The target is a HEAT repeat-containing protein from Methanosarcina thermophila.

Target sequence: MKMFSIYSCGYRKKECGENVIFFIKERAFKDEHYSVRGVALQELANGWRNEPEVLQFVRDRCVHDEDNMVRGNAVSLLASLWPDEPGTFEMIMDKAVSDEHYSVRKTAMEELAKRKSAGI

Starting binder sequence: MSLEEKLVELLAEFMTEIFKDVKDEEEAKRRAKEVLRKVEEIAPNDEKLKKIVDAAREEIDKVPAEEISNVLRKKGVKYLAALARLKAQ

Computed backbone of the complex, before any changes:
């Protein structure tokens, strides 16, 4: 049995929080199951929204995840956690118009409606 | 090692181990319950951890074995995230 422990990922060179972020990013990007990827994305965004790499990672997952539930989750995270960030409105608009899956388009339209009601 | 470091190492090891070389669902359930027991033993007086472990035990008993790894991975991600936020304070 081959162990891929956090020790081999340089855990002892950095604070525990950085190794946890790495594990969560790995789950959000590589986990075979969409629901694990979704939970990982949500935890990363909620816990580390101020890390610049996290915003870029959520944007990447919004565009590139193969599963509509994960892409929709990313739309909601962008809208709720980065409402004033340059590019957020444009990305939500793009997903509302052009995502291949109707559930993502619906989620993006709902976020736009919330945004209009809040005066953003 | 600190308590937090012990928990991170245990969860990281078993999270990756559960997904590799498991040959049948009874083995997956046994490994999952063993991980939960070890997690609880590391901090037996932590009520937040106990609630998470108890919820995981209930869910493992209710789901098909093919879902056990997904359940543990999700709960592990949530708990590791919570632990890292507490340690950063």
């Amino acid at each position: 049995m081959k162990m891929f422990s956090i020790y081999s990922c340089g855990y002892r060179k950095k604070e525990c929080g950085e190794n946890v972020i790495f594990f969560i990013k790995e789950r959000a990007f590589k986990d075979e199951h969409y629901s694990v990827r979704g939970v990982a994305l949500q935890e990363l965004a909620n816990g580390w929204r101020n890390e610049p790499e996290v915003l870029q990672f959520v944007r990447d997952r919004c565009v590139h995840d193969e599963d509509n539930m994960v892409r929709g989750n990313a739309v909601s995270l962008l809208a709720s956690l980065w409402p004033d960030e340059p590019g957020t409105f444009e990305m939500i608009m793009d997903k509302a118009v052009s995502d291949e899956h109707y559930s993502v388009r619906k989620t993006a339209m709902e976020e736009l409606a919330k945004r209009k009601s809040a005066g953003i | 090692m600190s308590l937090e470091e012990k928990l991170v190492e245990l969860l990281a090891e078993f999270m990756t181990e559960i997904f590799k070389d498991v040959k049948d669902e009874e083995e997956a359930k046994r490994r999952a319950k063993e991980v939960l027991r070890k997690v609880e033993e590391i901090a037996p007086n932590d009520e937040k951890l106990k609630k998470i472990v108890d919820a995981a035990r209930e869910e493992i008993d209710k789901v098909p074995a093919e879902e056990i790894s997904n359940v543990l991975r999700k709960k592990g991600v949530k708990y590791l995230a919570a632990l890292a936020r507490l340690k950063a304070q």

Every structure described here, and every gain, loss or neutral effect, is a computational estimate rather than a measurement.

Trial 1 makes the binder changes M1F, E13Y and A81V. M1 grazes target Y7, E13 has no steady partner, and A81, on helix 4, sits against target E43 and W48. The predicted effect is strongly negative, and the starting design remains the incumbent. No reliable pose emerges. Valine may crowd a spot suited to alanine, though the other changes could be responsible.

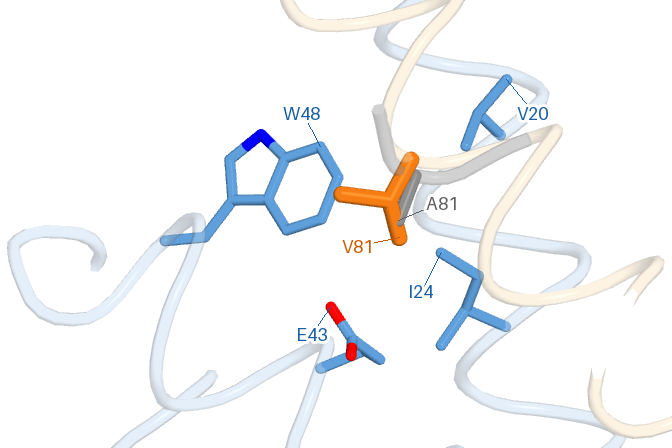
A81V near target V20, I24, E43 and W48, with the old side chain gray, the new one orange and the target's residues blue. Only one of the repeated predictions is pictured each time, with dashes for its possible hydrogen bonds; the text goes by what most predictions agree on, which may be fewer bonds.

Trial 2 combines E13L, away from the contacts, with R73Y and V77A on helix 4. R73 forms a salt bridge with target D31 and lies near target V36 and R27, while V77 nestles among target I24, R27, A40 and E43. Computed binding goes down sharply. The binder cannot be placed with confidence, plausibly because it gives up both a charge pair and central nonpolar bulk.

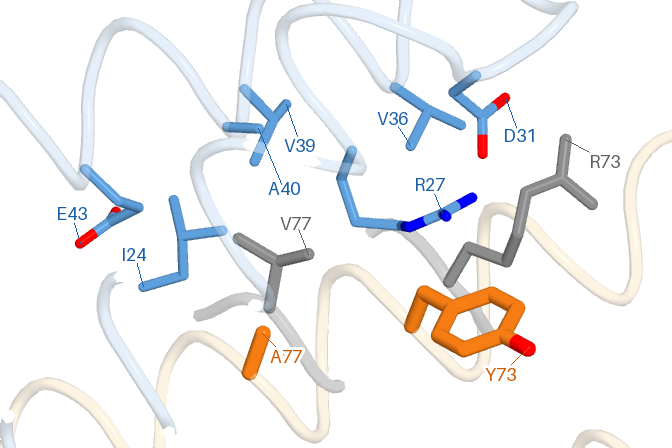
R73Y and V77A with target I24, R27, D31, V36, A40 and E43.

Trial 3 tries E9K, R73Q and R85E. The original residues form salt bridges with target R12, D31 and E43, respectively. The set is predicted to be very harmful and yields no dependable pose. A likely reason is that the reversals put like charges together, while glutamine removes the charge facing target D31.

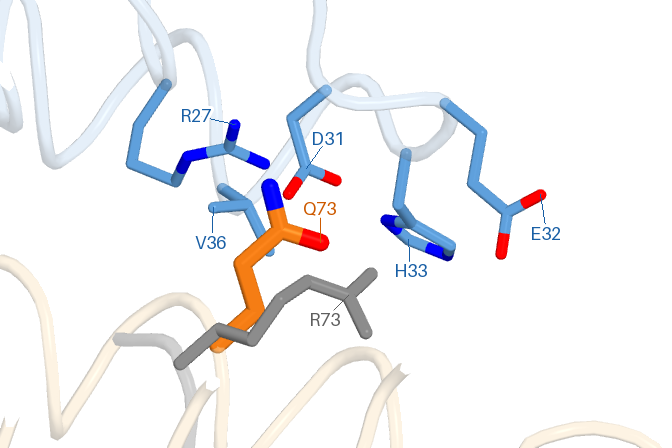
R73Q with target R27, D31, H33 and V36.

Trial 4 introduces E9F, K74I, K78P and A84P. E9, on helix 1, engages target Y7 and R12. On helix 4, K74 lies along target S35, V36 and V39, K78 meets target V39 and E43, and A84 meets target V20 and W48. The changes are predicted to impair binding severely, and no credible complex forms. Proline interrupts helical hydrogen bonding, so distortion of helix 4 could mask any other effect.

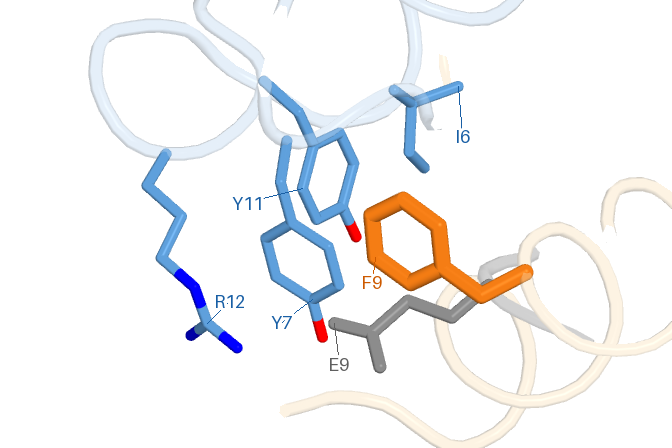
E9F with target I6, Y7, Y11 and R12.

Trial 5 makes V8L, E13V, K20Y and A81Q. V8 rests on target I6 and Y11, A81 rests on target E43 and W48, and the others lack steady partners. The predicted effect is heavily negative, with the pose unresolved. Crowding at binder position 81 is again possible, although every variant there so far also carries other changes.

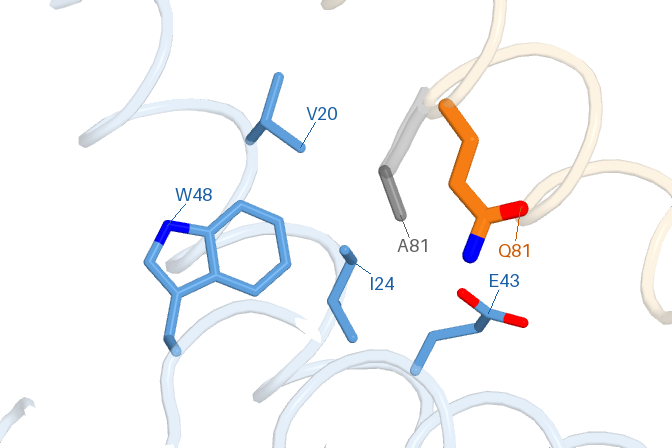
A81Q with target V20, I24, E43 and W48.

Trial 6 brings together E9L, L80N and A81V. E9 bonds to target Y7 and R12, L80 covers target V20, and A81 adjoins target E43 and W48. The combination is predicted to weaken binding greatly. With no trustworthy pose, the cause is uncertain, but leucine cannot keep E9's polar bonds, and asparagine is a poor partner for a valine.

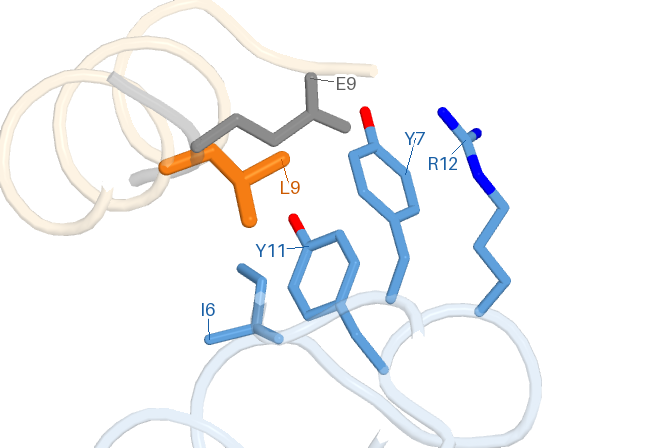
E9L with target I6, Y7, Y11 and R12.

Trial 7 applies V8I, M15E, A28I and K74I. V8 touches target I6 and Y11, M15 brushes target F23, A28 on helix 2 has no steady partner, and K74 lies along target S35, V36 and V39. Computed binding goes up sharply, and this design becomes the incumbent. I8 now meets target F23, binder E15 pairs with target R27, and binder E5 reaches target I6. I74 keeps lysine's partners, and I28 makes no lasting contact. Better nonpolar matching and the new salt bridge may both contribute, but neither is isolated.

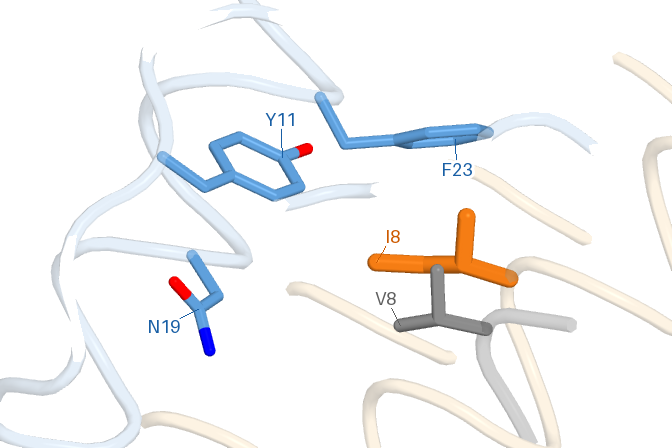
V8I with target Y11, N19 and F23.

Trial 8 makes only A12T, at a helix 1 position with no steady target contact. It is predicted to improve binding and is carried forward. T12 just reaches target F23, so the extra bulk may fill space beside the ring, though so light a touch is only a partial explanation.

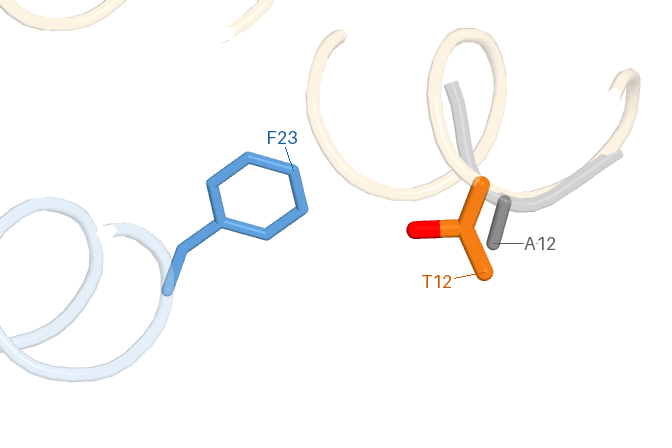
A12T beside target F23.

Trial 9 tests V22P in a loop, V53I on helix 3, and V77I. Only V77 touches the target, at I24, R27, A40 and E43. The set is predicted to be harmless but brings no gain, so the incumbent stays. I77 keeps the same partners, suggesting room for isoleucine. Binder N70 loses its hydrogen bond to target H33, and I74 loses touch with target S35.

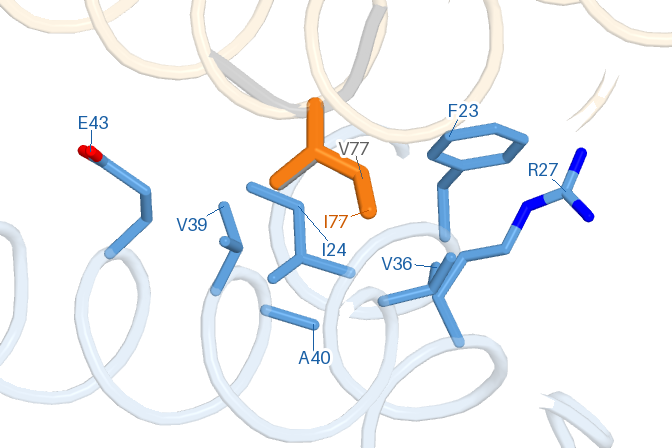
V77I with target I24, R27, A40 and E43.

Trial 10 makes L11Y, E15I and R85N. L11 skims target R27, binder E15 forms a salt bridge with that arginine, and R85 now has no steady partner. Computed binding goes down. Y11 lies against target F23 and R27, while I15 and N85 make no lasting contact. The lost charge pair may outweigh the added aromatic contact.

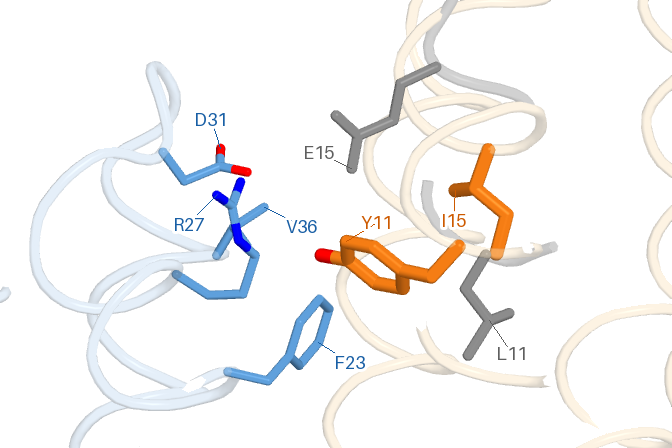
L11Y and E15I with target F23 and R27.

Trial 11 combines E4M, R73Y and A81L. E4 touches target V20, R73 pairs with target D31 beside R27 and V36, and A81 sits against target E43 and W48. The changes are predicted to be very harmful, leaving no reliable pose. As in earlier trials, losing the arginine or enlarging the alanine is a plausible but unseparated cause.

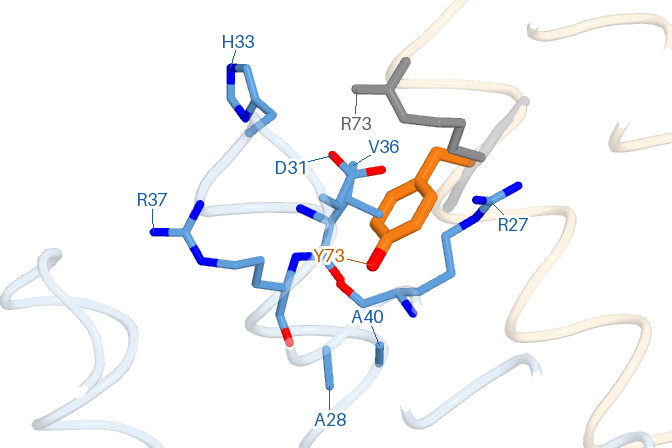
R73Y with target R27, D31, H33 and V36.

Trial 12 introduces S2G, L11N, T12V and I74M. S2, L11 and T12 lightly touch target N19, R27 and F23, respectively, and I74 covers target S35, V36 and V39. They are predicted to weaken binding substantially. G2 loses contact, N11 meets target F23, V12 meets target F4, and M74 keeps isoleucine's partners. Binder R85 gains a hydrogen bond to the backbone of target E43. These contacts do not explain so large a drop.

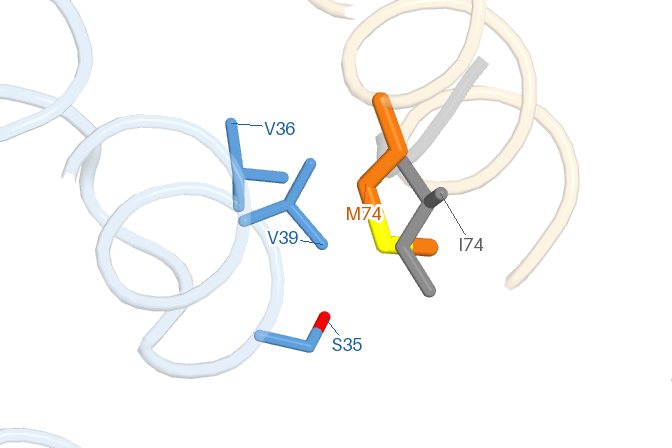
I74M with target S35, V36 and V39.

Trial 13 makes K23L, V77I and K87M. K23 is a loop residue without a steady partner, V77 sits among target I24, R27, A40 and E43, and K87 grazes target C16. The predicted effect is positive, and all three changes enter the incumbent. M87 settles against target C16, I77 keeps valine's partners, and L23 stays off the target. Binder E4 takes over from E5 in hydrogen bonding to target N19, which I8 no longer touches. Since V77I also appeared in a neutral set, methionine's nonpolar fit to the cysteine is an appealing explanation, though not an isolated one.

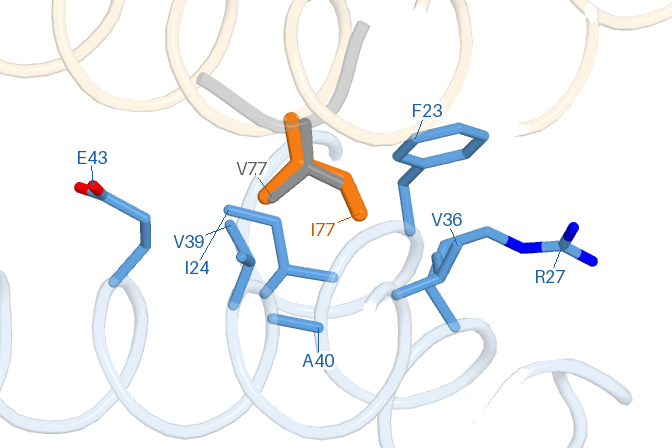
V77I with target F23, I24, R27, A40 and E43.

Trial 14 tries E15D, A43G and A55S, none at a position with a steady target contact in this incumbent. Computed binding is about unchanged, and the changes are not kept. D15 forms a salt bridge with target R27, while binder T12 and R73 gain contact with target F23 and R27, respectively. An exposed salt bridge may add little because it competes with water.

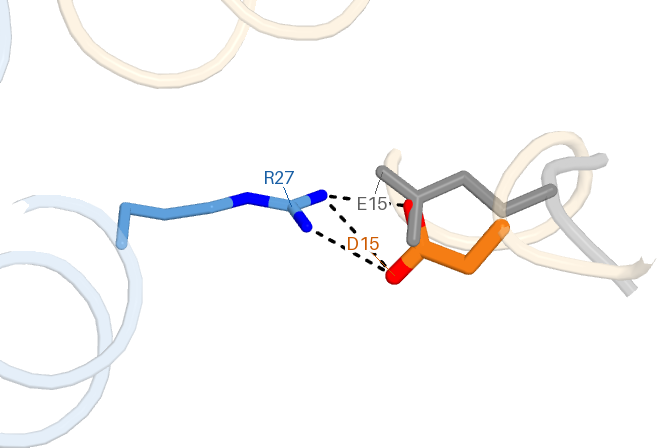
E15D beside target R27.

Trial 15 restores starting residues through I8V, L23K, I74K and I77V. I8 touches target F23, L23 has no partner, I74 covers target S35, V36 and V39, and I77 meets target I24, R27, A40 and E43. The reversal is predicted to impair binding. V8, K74 and V77 keep those partners, and the valines add others, but binder E4 loses target N19 and M87 loses target C16. The isoleucines may, as a group, seat the helices better.

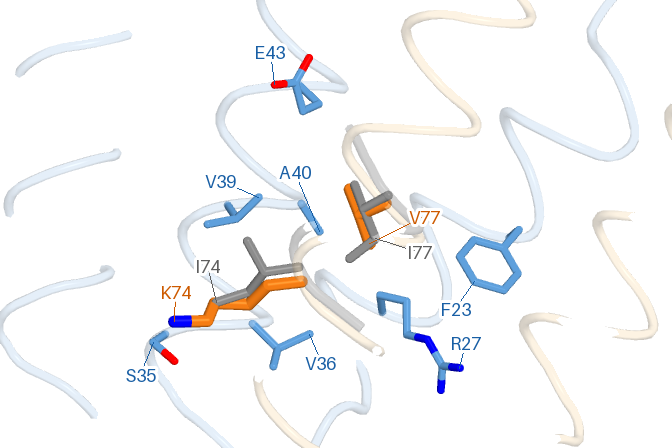
I77V and I74K with target R27, S35, V36, V39, A40 and E43.

Trial 16 makes the single change S2R, where serine brushes target N19 near the binder's N-terminus. It is predicted to be harmful. Yet R2 forms a salt bridge with target E15, and binder N70 and L83 gain contact with target V36 and C16, respectively. The contacts do not account for the loss; serine may be better at capping the start of helix 1.

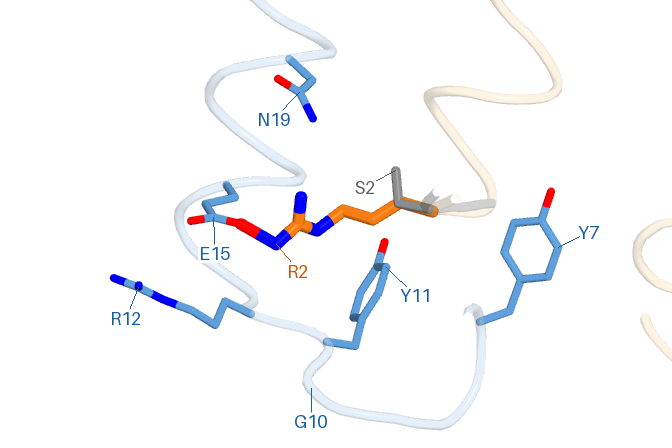
S2R with target R12, E15 and N19.

Trial 17 makes only E5Q, at a helix 1 residue that lightly touches target N19. Computed binding goes down. Q5 makes the same light contact, so the negative charge may matter in a way the contacts do not show.

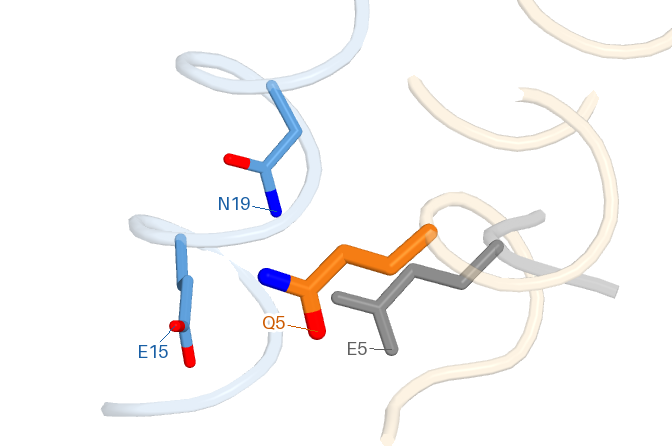
E5Q with target E15 and N19.

Trial 18 combines I8V, E15I and A43R. I8 rests on target F23, and the other two have no steady partners. The predicted effect is strongly negative. The pose shifts, none of the new residues holds a contact, and binder E4 loses target C16 and N19. Binder F19 reaches target F23 and R27 instead, and I77 adds target V39. The smaller residue at position 8 may help unseat helix 1, though E15I was also part of an earlier decline.

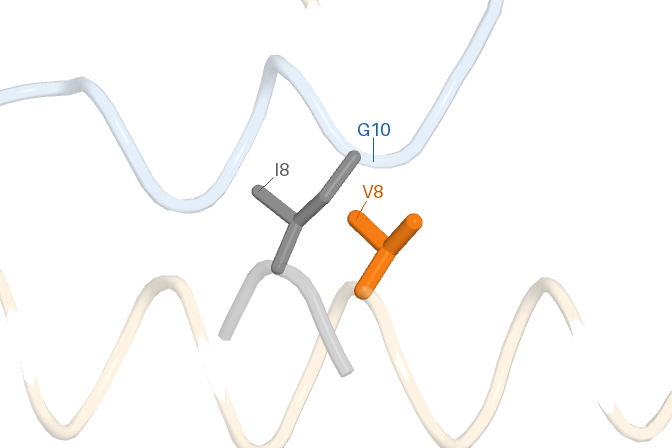
I8V with target G10.

The best design is the incumbent from trial 13, carrying V8I, A12T, M15E, K23L, A28I, K74I, V77I and K87M. It is predicted to bind much more strongly than the start, with a confidently modelled interface.

Final binder sequence: MSLEEKLIELLTEFETEIFKDVLDEEEIKRRAKEVLRKVEEIAPNDEKLKKIVDAAREEIDKVPAEEISNVLRIKGIKYLAALARLMAQ

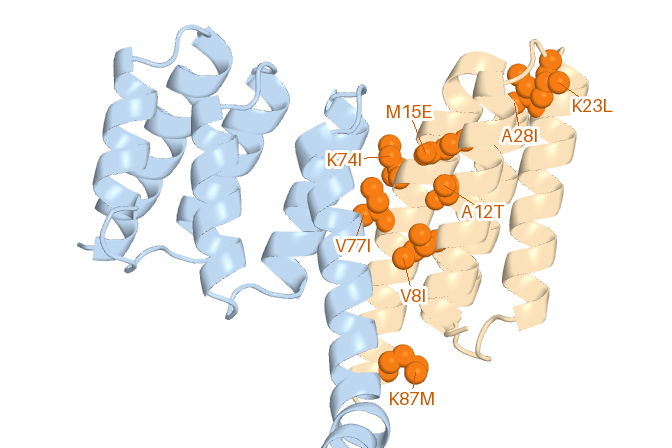
The final complex, with the target pale blue, the binder pale orange and the side chains that differ from the start as orange spheres.

The predictions favor a binder whose helix 4 presents a largely nonpolar face: I74 over target V36 and V39, I77 by target I24 and A40, L80 on target V20 and F23, and M87 at target C16. Small residues appear to suit A81 and A84, next to target W48. The polar support comes from R73 pairing with target D31, N70 bonding to target H33, and K78 lying beside target E43. On helix 1, they favor E4 at target N19, and I8 and T12 near target F23. An acid at binder position 15 is compatible, although its salt bridge to target R27 comes and goes.

The predictions argue against prolines in helix 4, enlarging A81, and replacing R73, though each was tried only alongside other changes. Replacements of E9 and E13 likewise appear only in designs that lose their pose, although neither residue is a steady contact in the final complex. Single changes support keeping S2 over arginine and E5 over glutamine, and show that an added salt bridge need not raise computed binding.